Designing an antibody against a winged helix-turn-helix regulator

The target is a winged helix-turn-helix transcriptional regulator from unclassified Caldilineaceae, possibly one domain of it. The binder is an antibody Fv, with each chain numbered sequentially. All structures and outcomes here are unverified predictions from a structural model.

Target: MAPVRRSRDVSVPELSEEPVSESSAKRNATDAATVSLAAAFKAVGHPVRLKILELLSRQSGPMCVCHIESNFVLSQPTISHHLRLLRRAGLVVSERRGTWIYYSTAKEGVATLQQFLNLIMPDHGEHTHGIPN

Starting design: VH: QVQLQESGPGLVKPSETLSLTCTVSGYTNDFLVLWNWIRQPFGKGLEWMGYISGLGYTRFNPSLKNRVTISRDTSKNQFSLKLSSVTAADTAVYYCARRLTPYGFHYWGQGTTVTVSS VL: DIQMTQSPSSLSASVGDRVTITCRASQDVDGDLNWYQQKPGKAPKLLIYYADNLESGVPSRFSGSGSGTDYTFTISSLQPEDIATYFCQQSFLLPYTFGGGTKLEIK

The heavy chain lies against two target helices, one carrying Ser36 and Leu37, the other Glu108 and Thr112. The light chain meets target Arg84, Arg87 and Arg88 on a further helix, and the strand around Ser94.

1. What happens on changing light leucine 93 to valine? The design ranks higher. In CDR-L3, leucine packs against target Ser94, Glu95 and Ile101, while valine keeps Ser94 and Glu95. A compact, branched side chain may suit this strand, though the contacts alone do not explain the gain. Valine is carried forward.

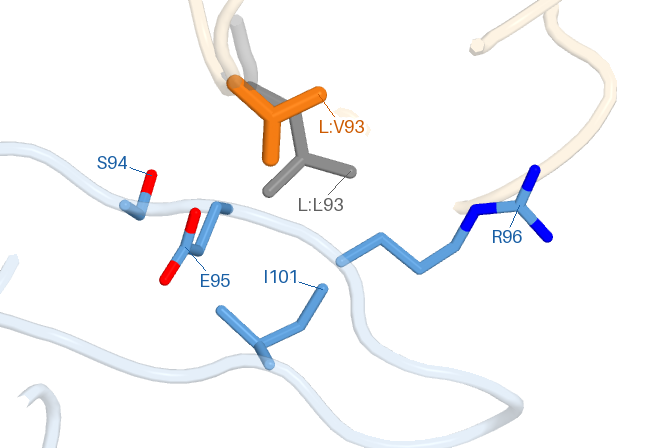
Light leucine 93 to valine beside target Ser94, Glu95 and Ile101, with the old side chain gray, the new one orange and target residues blue. Throughout, dashed lines are the polar contacts of just the one model drawn; the discussion ignores those that don't recur across predictions.

2. How does the design take heavy asparagine 29 to leucine, tyrosine 57 to glutamine and arginine 59 to alanine? Computed binding goes down sharply. Heavy Asn29 originally touches target Ala33, Tyr57 covers target Lys107, Glu108 and Ala111, and Arg59 forms a salt bridge with Glu108. The variant has no reliable placement. Removing both a ring and a positive charge near Glu108 may be responsible.

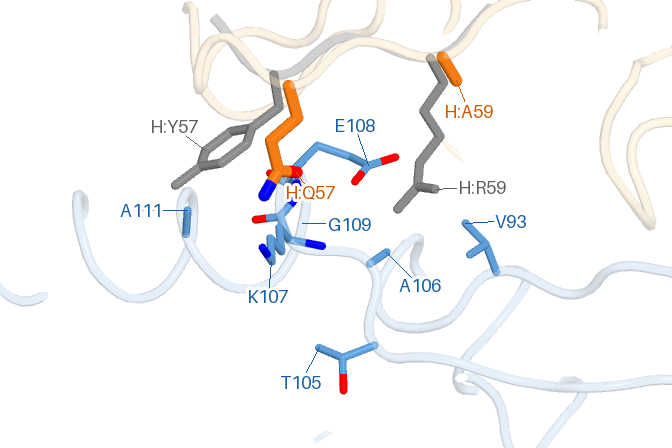
Heavy tyrosine 57 to glutamine and arginine 59 to alanine, laid onto the earlier pose near target Val93, Lys107, Glu108 and Ala111.

3. What about heavy arginine 59 to serine with heavy leucine 100 to glutamate? The pair is predicted to be very damaging, and the model cannot place the antibody with confidence. Serine cannot replace the salt bridge to target Glu108, and glutamate brings charge where leucine packs against target Ala32 and Ser36. Either could be costly.

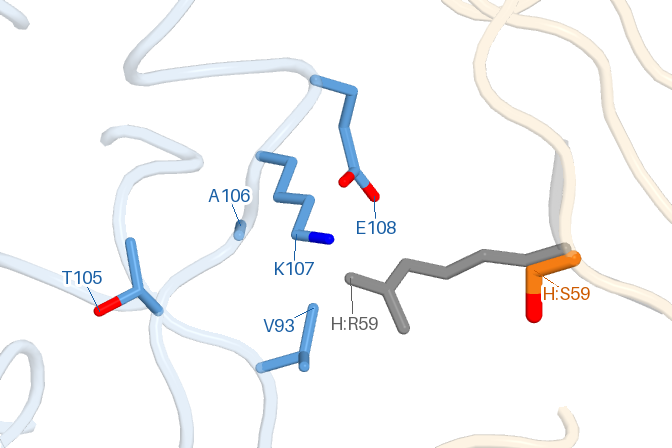
Heavy arginine 59 to serine, laid onto the earlier pose near target Val93 and Glu108.

4. What follows from heavy leucine 34 to isoleucine, heavy tyrosine 57 to asparagine and light tyrosine 50 to aspartate? This variant ranks far lower, with an uncertain pose. Heavy Leu34 only grazes target Glu108, but heavy Tyr57 lies across target Lys107, Glu108 and Ala111, and light Tyr50 against target Arg88. Small polar residues probably cannot replace that aromatic packing.

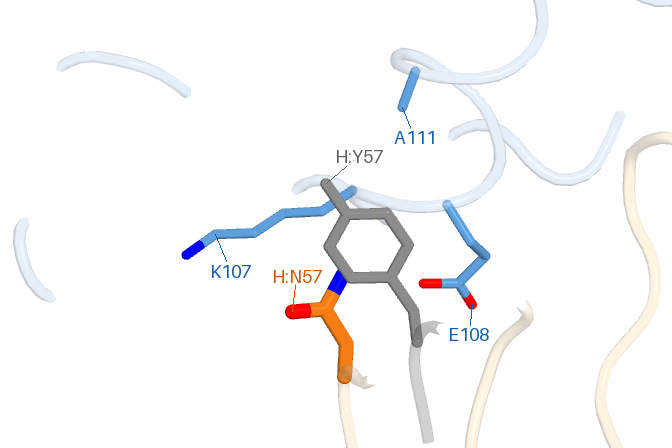
Heavy tyrosine 57 to asparagine beside target Lys107, Glu108 and Ala111.

5. Where do heavy leucine 32 to isoleucine, heavy tyrosine 51 to arginine and light phenylalanine 92 to tyrosine lead? Predicted affinity decreases. Heavy Ile32 trades target Ser36 for Ala33. Heavy Arg51 replaces a hydrogen bond and packing on target Glu108 with a salt bridge, and light Tyr92 loses target Ile101. Nearby, the salt bridge to target Arg88 passes from light Asp32 to light Asp30. The new charge pairing at Glu108 apparently does not offset the other changes.

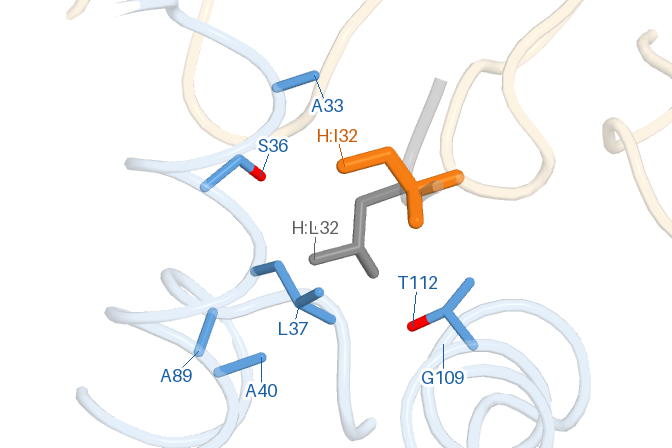
Heavy leucine 32 to isoleucine near target Ala33, Ser36, Leu37 and Thr112.

6. How do heavy phenylalanine 31 to tyrosine and light aspartate 30 to tyrosine fare? They rank lower, and the pose moves. Heavy Tyr31 keeps target Thr112 and Phe116, leaves Gln115 and reaches Ala33 and Leu37. Light Tyr30 still touches target Arg84, but lacks the aspartate's salt bridges to Arg84 and Arg87 and its backbone hydrogen bond to Arg88. Losing an acid among these arginines is a plausible cause.

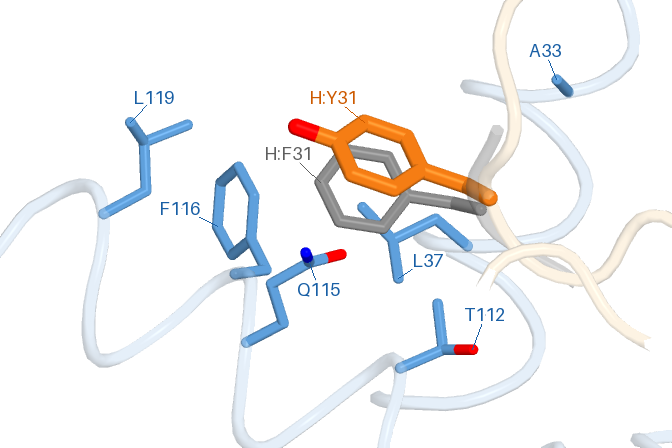
Heavy phenylalanine 31 to tyrosine near target Ala33, Leu37, Thr112 and Phe116.

7. What comes of heavy phenylalanine 31 to aspartate with heavy threonine 101 to phenylalanine? Computed binding goes up. Heavy Asp31 touches target Ala33, giving up the ring's contacts with Thr112, Gln115 and Phe116. In CDR-H3, Phe101 keeps the backbone hydrogen bond to target Ser36 and extends its packing from Ala89 to Gly90. Such small residues may leave room for a ring, but neither substitution is tested alone. Both are kept.

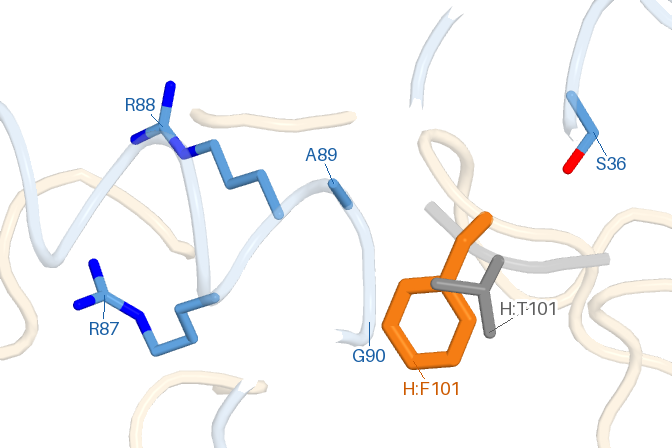
Heavy threonine 101 to phenylalanine beside target Ser36, Ala89 and Gly90.

8. What is the effect of heavy aspartate 30 to isoleucine and heavy glycine 54 to tyrosine? Together they are predicted to be advantageous. Heavy Asp30 only brushes target Thr112 and Gln115, whereas isoleucine packs against Leu37, Gln115 and Phe116, a largely hydrophobic patch that should suit it. Heavy position 54 makes no lasting contact either way, and heavy Leu32 gains a backbone hydrogen bond to target Ser36. Both substitutions stay, with the credit undivided.

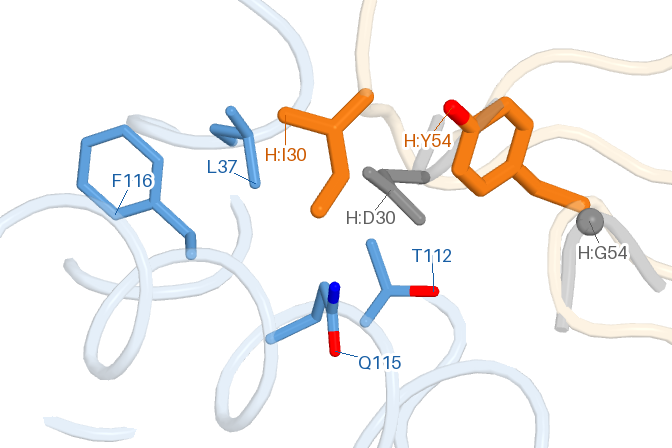
Heavy aspartate 30 to isoleucine and glycine 54 to tyrosine near target Leu37, Thr112, Gln115 and Phe116.

9. What about heavy leucine 55 to threonine, heavy phenylalanine 105 to methionine and light tyrosine 96 to tryptophan? Predicted affinity increases. Heavy Thr55 keeps target Ala111 but lets go of Gln115, as does heavy Ile30. The other two positions have no steady contact with the target before or after, so the contacts leave this gain unexplained. All three are carried forward.

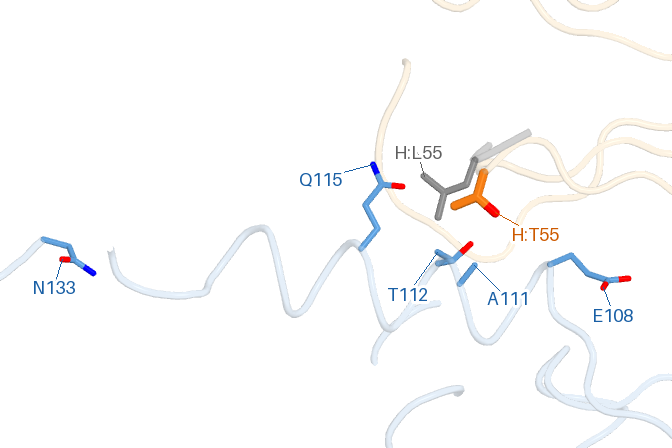
Heavy leucine 55 to threonine near target Ala111 and Gln115.

10. How does heavy tyrosine 57 to tryptophan compare with the best design so far? It is predicted to be tolerated, ranking about the same. Tryptophan still covers target Lys107 and Glu108 but misses Ala111. Either ring seems to serve here, and tyrosine stays.

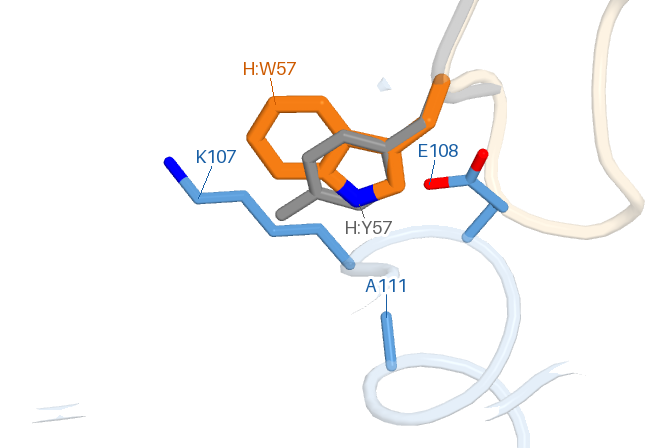
Heavy tyrosine 57 to tryptophan beside target Lys107, Glu108 and Ala111.

11. What happens with heavy tyrosine 54 to tryptophan and light aspartate 32 to leucine? Computed binding drops steeply. Heavy position 54 loses only a faint touch on target Thr112 and Gln115. Light Leu32 packs against target Arg87 and Arg88 but cannot form the aspartate's salt bridges to them, which is probably the greater loss.

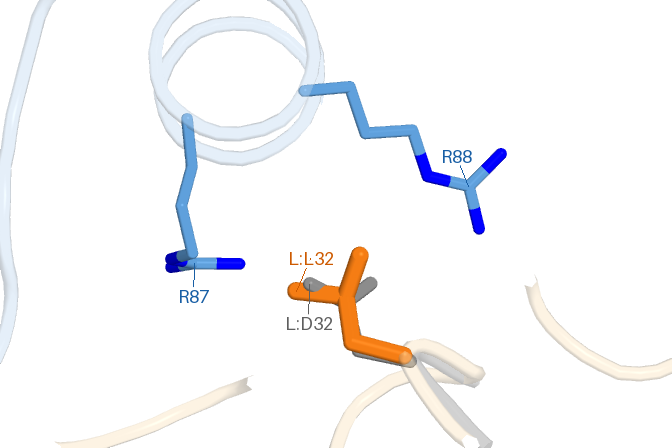
Light aspartate 32 to leucine beside target Arg87 and Arg88.

12. How does the design respond to heavy arginine 59 to tyrosine, light aspartate 30 to isoleucine and light leucine 94 to aspartate? It ranks much lower, in a shifted pose. Heavy Tyr59 loses target Val93 and Glu108. Light Ile30 touches target Arg84 without the salt bridges, and light Asp94 gives up packing on target Val93 and a backbone hydrogen bond with Ser94. With so much removed, no single cause stands out.

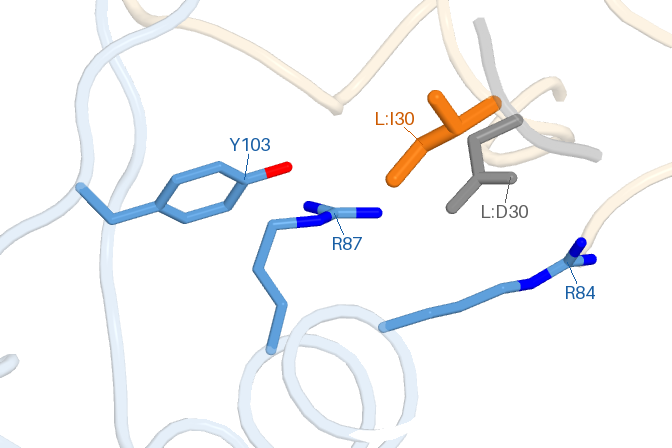
Light aspartate 30 to isoleucine near target Arg84 and Arg87.

13. What results from heavy tyrosine 27 to alanine, arginine 59 to leucine and tyrosine 103 to histidine? Predicted affinity decreases greatly. The tyrosines pack against target Ala29 and Val35 respectively, and the arginine pairs with target Glu108, but none of the replacements holds a contact. Every trial replacing heavy Arg59 ranks far lower, suggesting that its charge and reach matter, although it never changes alone.

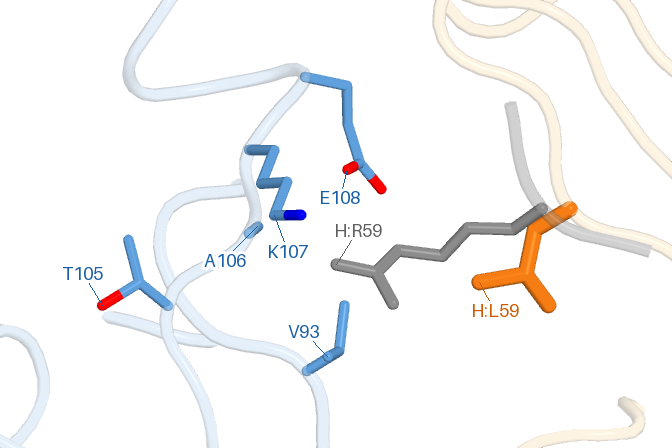
Heavy arginine 59 to leucine near target Val93 and Glu108.

14. What does light aspartate 32 to tyrosine do on its own? It is predicted to be severely damaging. Tyrosine packs against target Arg84, Arg87 and Arg88 and hydrogen-bonds to the backbone of Arg84 and Arg88. However, the salt bridges vanish and neighboring light Asp30 loses contacts. As with leucine, added packing seems a poor exchange for negative charge.

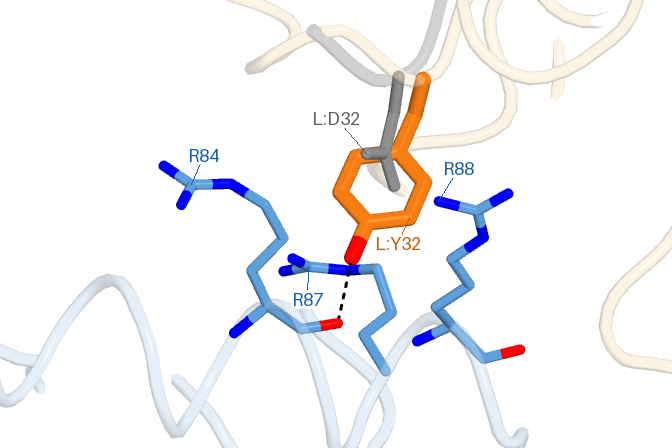
Light aspartate 32 to tyrosine among target Arg84, Arg87 and Arg88.

The best design overall comes from trial 9 and includes the substitutions of trials 1, 7 and 8. It ranks far higher than the start, with a confidently predicted interface.

Final design: VH: QVQLQESGPGLVKPSETLSLTCTVSGYTNIDLVLWNWIRQPFGKGLEWMGYISYTGYTRFNPSLKNRVTISRDTSKNQFSLKLSSVTAADTAVYYCARRLFPYGMHYWGQGTTVTVSS VL: DIQMTQSPSSLSASVGDRVTITCRASQDVDGDLNWYQQKPGKAPKLLIYYADNLESGVPSRFSGSGSGTDYTFTISSLQPEDIATYFCQQSFVLPWTFGGGTKLEIK

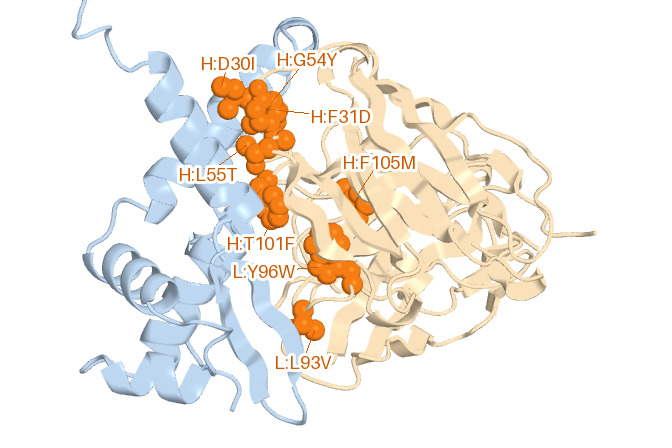
The final complex, with the target pale blue, the binder pale orange and side chains that differ from the start as orange spheres.

The predictions favor matching charge at two sites. Light Asp30 and Asp32 face target Arg84, Arg87 and Arg88, with the clearest evidence for Asp32. Heavy Arg59 pairs with target Glu108, flanked by heavy Tyr51 and an aromatic ring at heavy 57.

Between these sites, the higher-ranking designs use hydrophobic packing: heavy Ile30 and Leu32 around target Leu37, and heavy Phe101 over target Ala89 and Gly90. Along the target strand, the predictions favor a compact valine at light 93, while light Phe92 and Leu94 hydrogen-bond through their backbones to target Ser94. They argue against neutralizing the light aspartates or heavy Arg59, even for added packing, and, less certainly, against smaller polar residues at heavy 57.